# Editing a nanobody against aspartate 1-decarboxylase

Target, bacterial aspartate 1-decarboxylase: MKRMILKSLIHGAVVKEANIDYVGSITIDEELMEKSGLSENETVFVVDRSNGNRIYTYVIKGDRGSGMIAMNGAAAHRVKEGDVIDIMAFVLSEGQINPLAIEVNDSNGFLRNIDSDRL

Starting nanobody, numbered sequentially along its chain: DVQLVESGGGSVQAGGSLRLSCAASGKTLKFSAMGWFRQAPGKEREGVAAGYRASDVTYYADSVKGRFTVSLDNAENTVYLQMNSLKPEDTALYYCAAKRPPRGSMRDESGYDYWGQGTQVTVSS

Predicted complex (target, then binder):
């Protein structure tokens, strides 16, 4: 039986920009994409810890090492500049997987991997 | 409908300084990044310096590091380039550019959707 299983997590990111007049997407610093196993155009779910909103969108590549996390287009109605968010991706899997889960600091710098036992 | 307007170009002797500025005219969109590119005669356009509105991250070409400083005034949607210790090889047409959204690298011109007409900087020996 296939299940939607957590594949990627970026925990505690701070939204740097939110603009409703862009094409819908989330911009993610390329280093954070690599550390969490995200690819450009991949679907992600965003949970906003600041207001409880939840959305999904797709990833576009941001400048490596910039700390850029930007909500583009309609997502910016729900997730605002300055909000703290979690970014998740899921995969269809028949078995258990070990997700690539990372924690970031308040400048969106990589802090550490999060062990699957602690999720 | 958005126009980027450069100013501050001119002629200066080697070792001198110039300050370029660039502002959007008309109804102003909020840009994710603004920066400067330059083109010398017979050469391809190259990135000089850029910065993001929402972070401290800046880019400088190796040839200008330590001599040029880019800065953004988010309230006026304006980017500046302070050019010190100018050399004859800095002679070029300098273009202001801006991007929305923050896609890709600010080093690459392919992500910049808005361009000014350019301002000439000439450095004589």
């Amino acid at each position: 039986m296939k299940r939607m299983i957590l594949k990627s997590l970026i925990h505690g990111a701070v939204v740097k920009e939110a603009n409703i007049d862009y094409v819908g997407s989330i911009t993610i610093d390329e280093e954070l994409m690599e550390k969490s196993g995200l690819s450009e155009n991949e679907t992600v779910f965003v949970v906003d810890r600041s207001n409880g909103n939840r959305i999904y969108t797709y990833v576009i590549k941001g400048d490596r090492g910039s700390g850029m996390i930007a909500m583009n287009g309609a997502a910016a109605h729900r997730v605002k500049e300055g909000d703290v968010i979690d970014i998740m991706a899921f995969v269809l899997s028949e078995g258990q997987i070990n997700p690539l889960a990372i924690e970031v600091n308040d400048s969106n710098g990589f802090l550490r991997n999060i062990d699957s036992d602690r999720l | 409908d958005v126009q980027l307007v450069e100013s501050g170009g001119g002629s200066v002797q080697a070792g001198g300084s110039l300050r370029l500025s660039c502002a959007a005219s008309g109804k102003t969109l909020k840009f994710s990044a603004m920066g400067w590119f330059r083109q010398a005669p017979g050469k391809e356009r190259e990135g000089v310096a850029a910065g993001y509105r929402a972070s401290d991250v800046t880019y400088y070409a190796d040839s200008v590091k330590g001599r040029f400083t880019v800065s953004l005034d988010n309230a006026e949607n304006t980017v500046y380039l302070q050019m010190n210790s100018l050399k004859p090889e800095d002679t070029a047409l300098y273009y202001c550019a801006a991007k929305r959204p923050p896609r890709g690298s600010m080093r690459d011109e392919s992500g910049y959707d808005y361009w000014g007409q350019g301002t000439q900087v000439t450095v004589s020996s």

All structures and binding outcomes here are computed predictions, not measurements.

## Candidate 1: A54E+P102S+R103Q

Problem: What consequence does A54E+P102S+R103Q have for binding to the target?

Solution: Predicted binding weakens, so the starting design remains the running best. Originally, binder A54 in CDR2 rests against target K16. In CDR3, P102 covers target T27, M68 and A70, while R103 forms a salt bridge with target E40. The candidate cannot be placed reliably, and no single edit can be blamed.

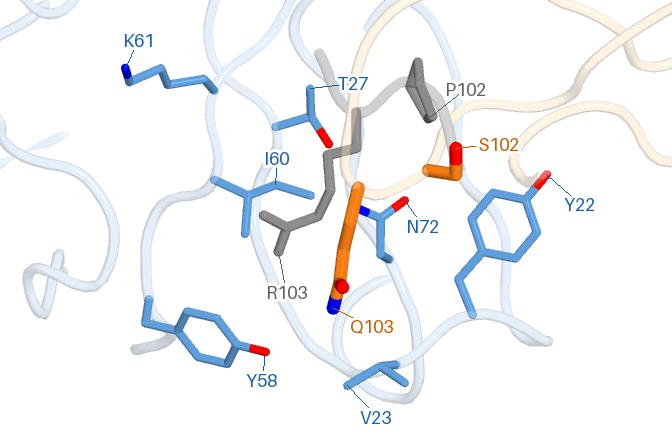
P102S+R103Q near target Y22, T27 and I60, with old side chains gray, new ones orange and target residues blue. Throughout, dashed lines are the polar contacts of just the one model drawn; a bond that most other predictions lack is treated as absent in the text.

## Candidate 2: S32K+R107N

Problem: Does S32K+R107N undermine what the running best does well?

Solution: Yes, predicted binding suffers badly, and both edits are dropped. Binder S32 in CDR1 originally hydrogen-bonds to target E17, while R107 in CDR3 grazes target D63. Lysine could in principle pair with glutamate, yet no dependable pose emerges.

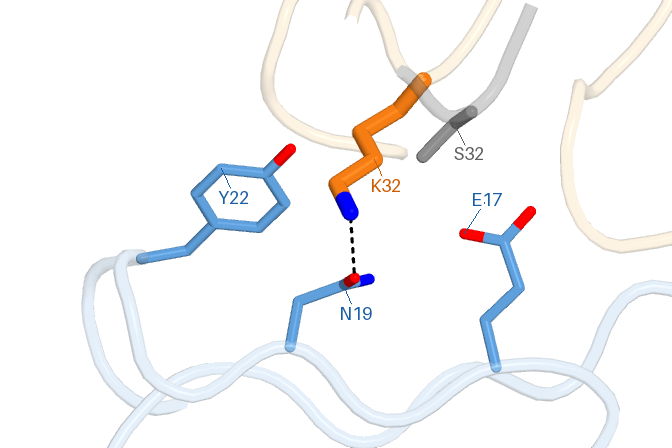
S32K near target E17, N19 and Y22.

## Candidate 3: S32H+G104S

Problem: What does S32H+G104S do to affinity?

Solution: It leaves predicted affinity about the same and is not kept. Histidine preserves the hydrogen bond to target E17 and adds packing against E17 and M68. However, CDR3 position 104 loses its backbone bonds to target K61 and D63, so gains and losses may cancel.

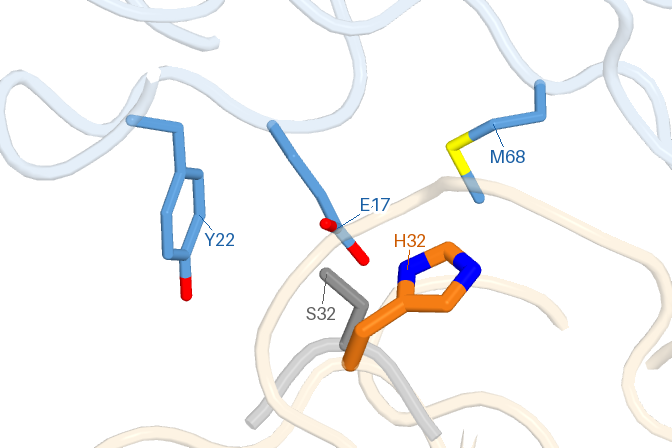
S32H near target E17, Y22 and M68.

## Candidate 4: S32N

Problem: Does the S32N variant lose or gain affinity?

Solution: Neither, by prediction, so S32 stays. Asparagine also hydrogen-bonds to target E17 and packs against it, but binder R53 loses its salt bridge there. Position 32 seems to accept several neutral hydrogen-bond donors.

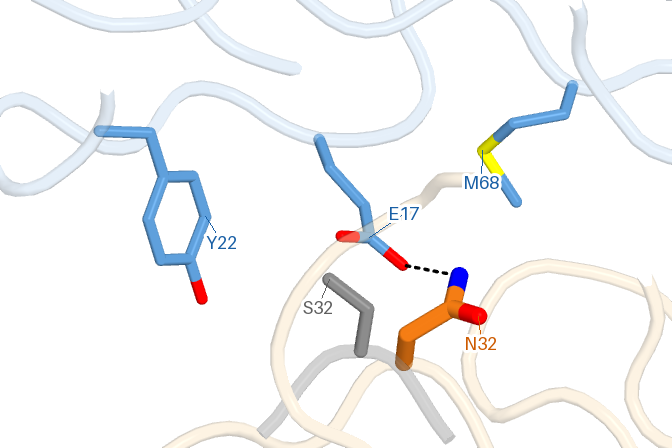
S32N near target E17, Y22 and M68.

## Candidate 5: K30N+V57A

Problem: Would the nanobody bind better or worse after K30N+V57A?

Solution: Similar binding is expected, and the running best stands. CDR1 position 30 trades a backbone hydrogen bond to target Y22 for a glancing contact with N19. In CDR2, alanine meets target S66 as valine does, suggesting little bulk is needed.

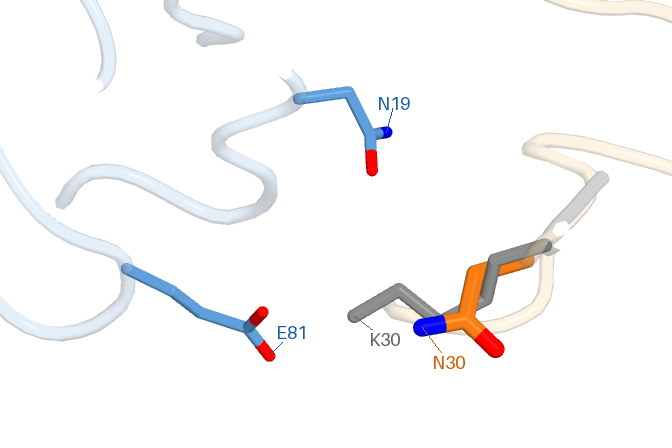
K30N near target N19 and E81.

## Candidate 6: L29I+R107T

Problem: Which way does affinity move with L29I+R107T?

Solution: Downward, in the prediction, so the pair is discarded. Beforehand, binder L29 in CDR1 and R107 only brush target D21 and D63, respectively. Afterward the pose is uncertain, and those faint contacts do not explain the decline.

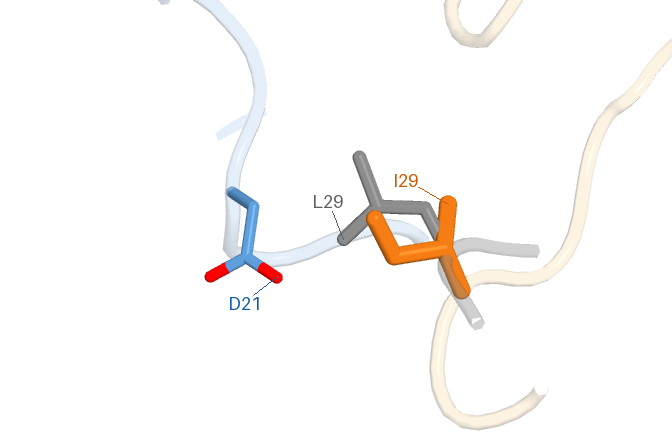
L29I near target D21.

## Candidate 7: S55V+R103P

Problem: What consequence does S55V+R103P have for binding?

Solution: Predicted binding strengthens, making this the running best. In CDR2, serine hardly reaches target S66, whereas valine lies against target K16 and M68. Binder position 103 gives up its salt bridge to target E40 and settles onto E17, T27, M68 and A70, while binder P102 moves to target I60. Compact nonpolar side chains plausibly suit the surface around target M68, though either edit could drive the gain.

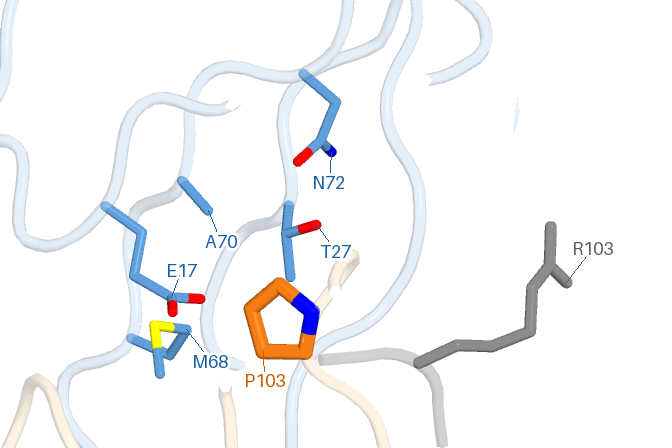
R103P near target E17, T27, M68 and A70, with the old binder laid onto the new pose.

## Candidate 8: L29I+V57A+M106I

Problem: Does L29I+V57A+M106I undermine the running best?

Solution: No, it improves predicted binding, and all three edits carry forward. Binder position 29 still has no stable contact, 57 still meets target S66, and 106 in CDR3 keeps its backbone bond to target D63. These contacts leave the gain unexplained.

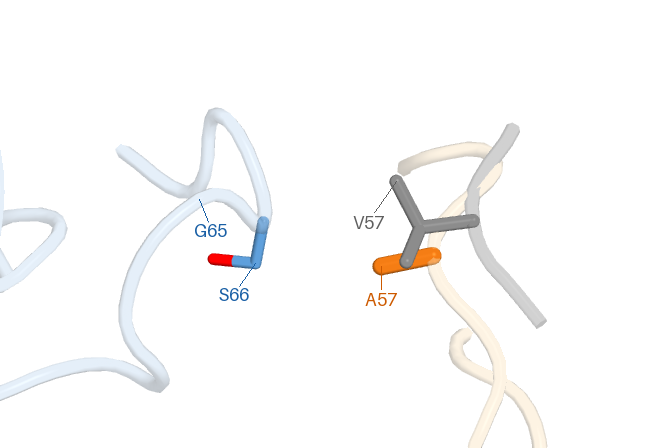
V57A near target G65 and S66.

## Candidate 9: Y52G+R100S+P101I

Problem: What does Y52G+R100S+P101I do to affinity?

Solution: It sharply reduces predicted affinity and is rejected. In the running best, Y52 in CDR2 hydrogen-bonds to target D63 and leans on D63 and M68. Binder P101 lies against target N19 and Y22, and binder R100 skims the latter. No trustworthy pose remains, perhaps because both an aromatic contact and a loop-stiffening proline disappear.

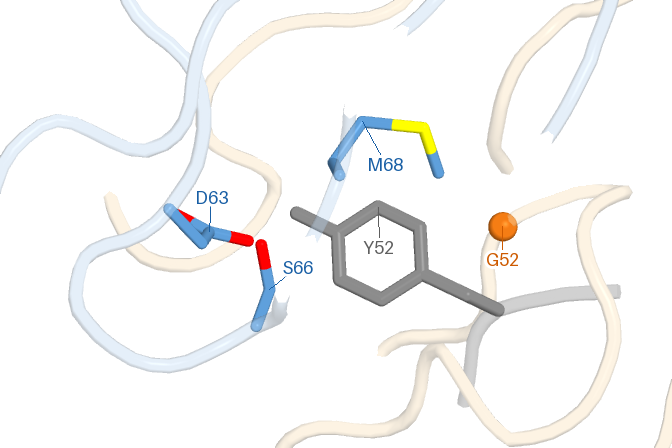
Y52G near target D63, S66 and M68.

## Candidate 10: A57P+P103K

Problem: Does the A57P+P103K variant lose or gain affinity?

Solution: Neither is predicted, and the edits are set aside. Proline at 57 maintains contact with target S66. Lysine at 103 leaves the patch around target M68 for I60, while binder R100 and P102 gain backbone bonds to target Y22 and T27, possibly compensating.

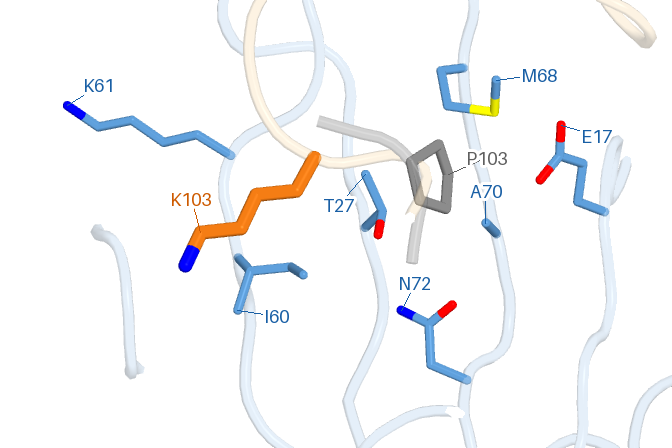
P103K near target T27, I60, M68 and A70.

## Candidate 11: P101R

Problem: Would the nanobody bind better or worse after P101R?

Solution: Modelled binding is similar, so P101 stays. Arginine gives up proline's packing against target N19 and Y22, only grazing the latter. Binder P103 now reaches that tyrosine, which may offset the loss.

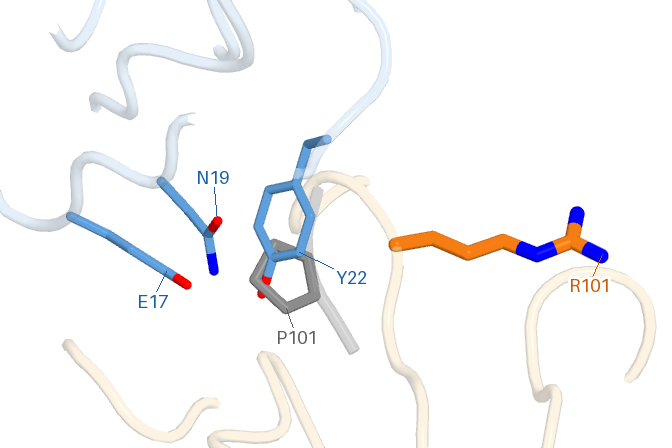
P101R near target E17, N19 and Y22.

## Candidate 12: G111D

Problem: Which way does affinity move with G111D?

Solution: Upward, as computed, giving a new running best. Neither residue at this CDR3 position steadily touches the target. Elsewhere, binder S105 gains a backbone bond to target K61, and binder Y52 bonds to the backbone of target D63 and meets S66, although binder I106 loses its backbone bond. Replacing flexible glycine may act indirectly by restraining the loop.

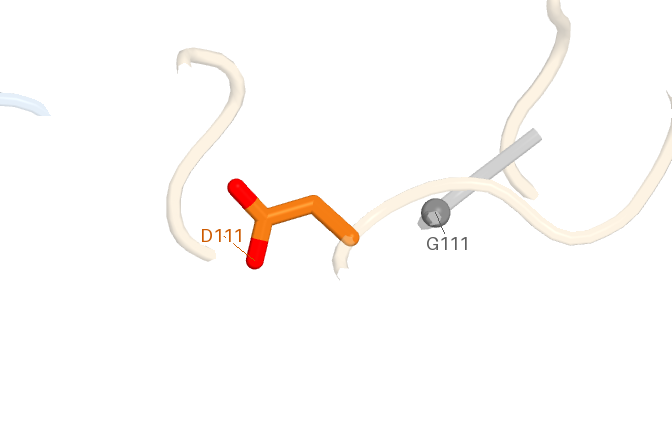
G111D, with no target residue close enough to draw.

## Candidate 13: P103S

Problem: What consequence does P103S have for binding?

Solution: Predicted binding becomes weaker, so proline is retained. Serine hydrogen-bonds to target E17 and still touches M68, but loses packing against T27 and A70 and a backbone bond to T27. This lone edit suggests proline fits the patch better than a small polar residue, although lysine's different contacts are tolerated alongside A57P.

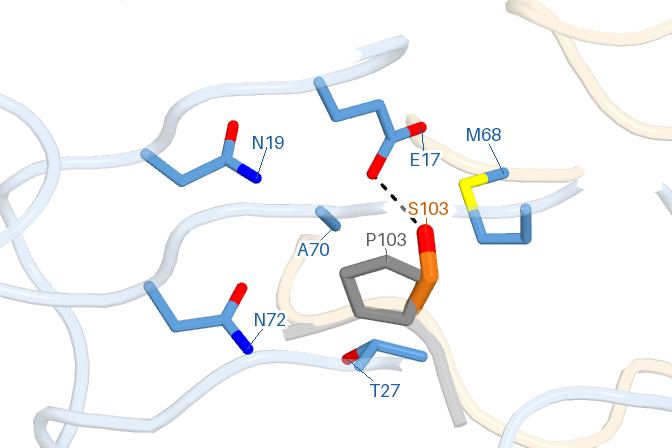
P103S near target E17, T27, M68 and A70.

## Candidate 14: S105N

Problem: Does S105N undermine the running best?

Solution: No, it keeps pace in predicted binding, but is not adopted. The backbone bond to target K61 gives way to light contact with K61 and D63, so that bond appears dispensable.

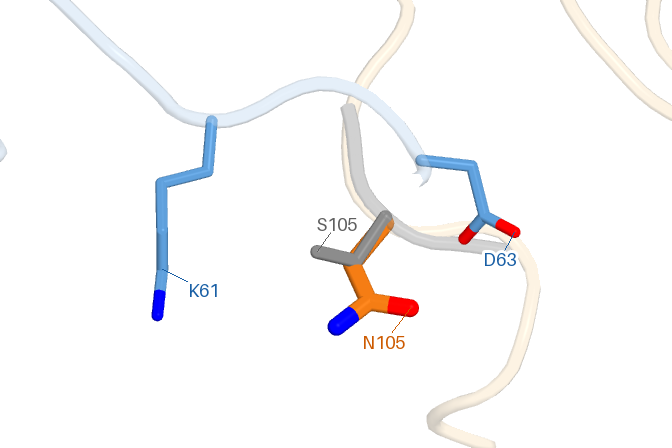
S105N near target K61 and D63.

## Candidate 15: S32L+Y52E+A57G

Problem: What does S32L+Y52E+A57G do to affinity?

Solution: It greatly lowers predicted affinity, and the running best holds. With no reliable pose, the reasons are inferred. Leucine cannot reproduce serine's hydrogen bond to target E17, glutamate replaces tyrosine's ring with a negative charge near acidic target D63, and glycine offers target S66 no side chain.

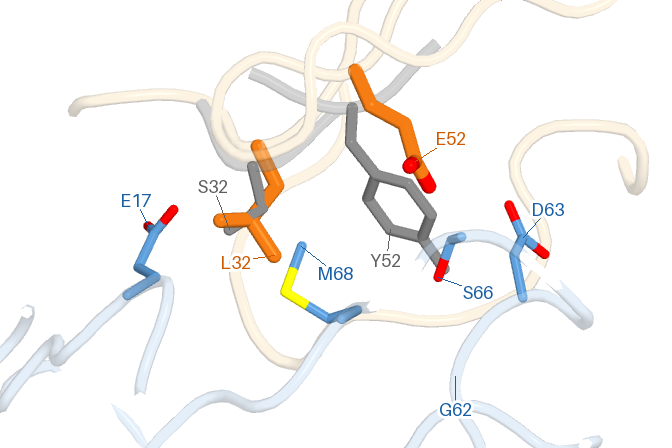
S32L+Y52E near target E17, D63, S66 and M68.

## Candidate 16: P101E+P102R+P103R

Problem: Does the P101E+P102R+P103R variant lose or gain affinity?

Solution: It loses a great deal of predicted affinity and is discarded. The prolines cover a target surface including N19, Y22, T27, I60, M68 and A70. Without them the pose shifts: binder E101 skims target Y22, R102 forms a salt bridge with target E17, and R103 hydrogen-bonds to target Y58. These polar contacts apparently cannot replace the prolines' combined packing and rigidity.

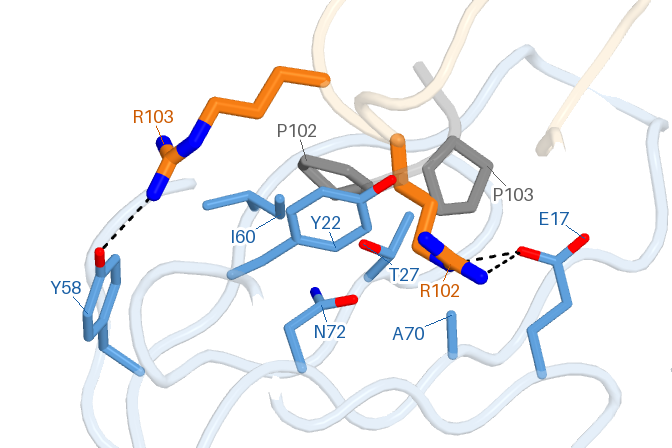
P102R+P103R near target E17, Y22, Y58 and I60, with the old binder laid onto the new pose.

## The final design: L29I+S55V+V57A+R103P+M106I+G111D

Candidate 12 is the overall best, with a confidently modelled interface and far better predicted binding than the start.

Final sequence: DVQLVESGGGSVQAGGSLRLSCAASGKTIKFSAMGWFRQAPGKEREGVAAGYRAVDATYYADSVKGRFTVSLDNAENTVYLQMNSLKPEDTALYYCAAKRPPPGSIRDESDYDYWGQGTQVTVSS

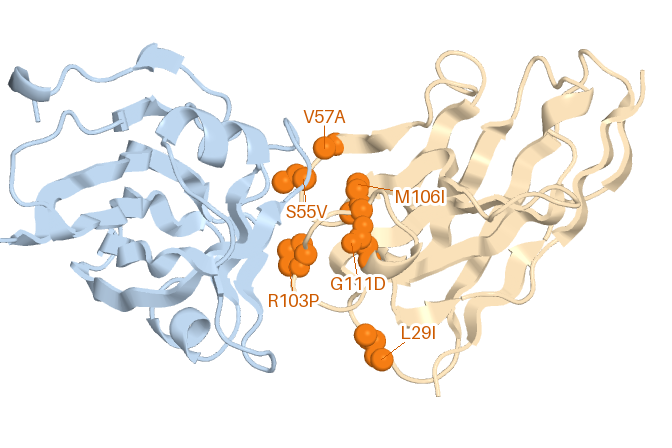
The whole final complex, with the target pale blue, the binder pale orange and side chains that differ from the start as orange spheres.

## What this target wants

The predictions favor compact packing from CDR3. Binder P101 and P102 lie against target Y22, while P103 covers target E17, T27, M68 and A70. From CDR2, they favor aromatic Y52 against target D63 and M68, with small nonpolar residues at binder 54, 55 and 57 along target K16 and S66.

Polar contacts complete the favored interface. Target E17 takes a neutral hydrogen-bond donor at binder 32 and a salt bridge from binder R53, while target D63 pairs with binder R107. Away from the contacts, aspartate is preferred to glycine at binder 111.

The predictions argue against serine at binder 103 and against replacing all three prolines with charged residues. Removing the ring at 52, placing lysine or leucine at 32, and replacing R107 also look risky, although each is tested only alongside other edits.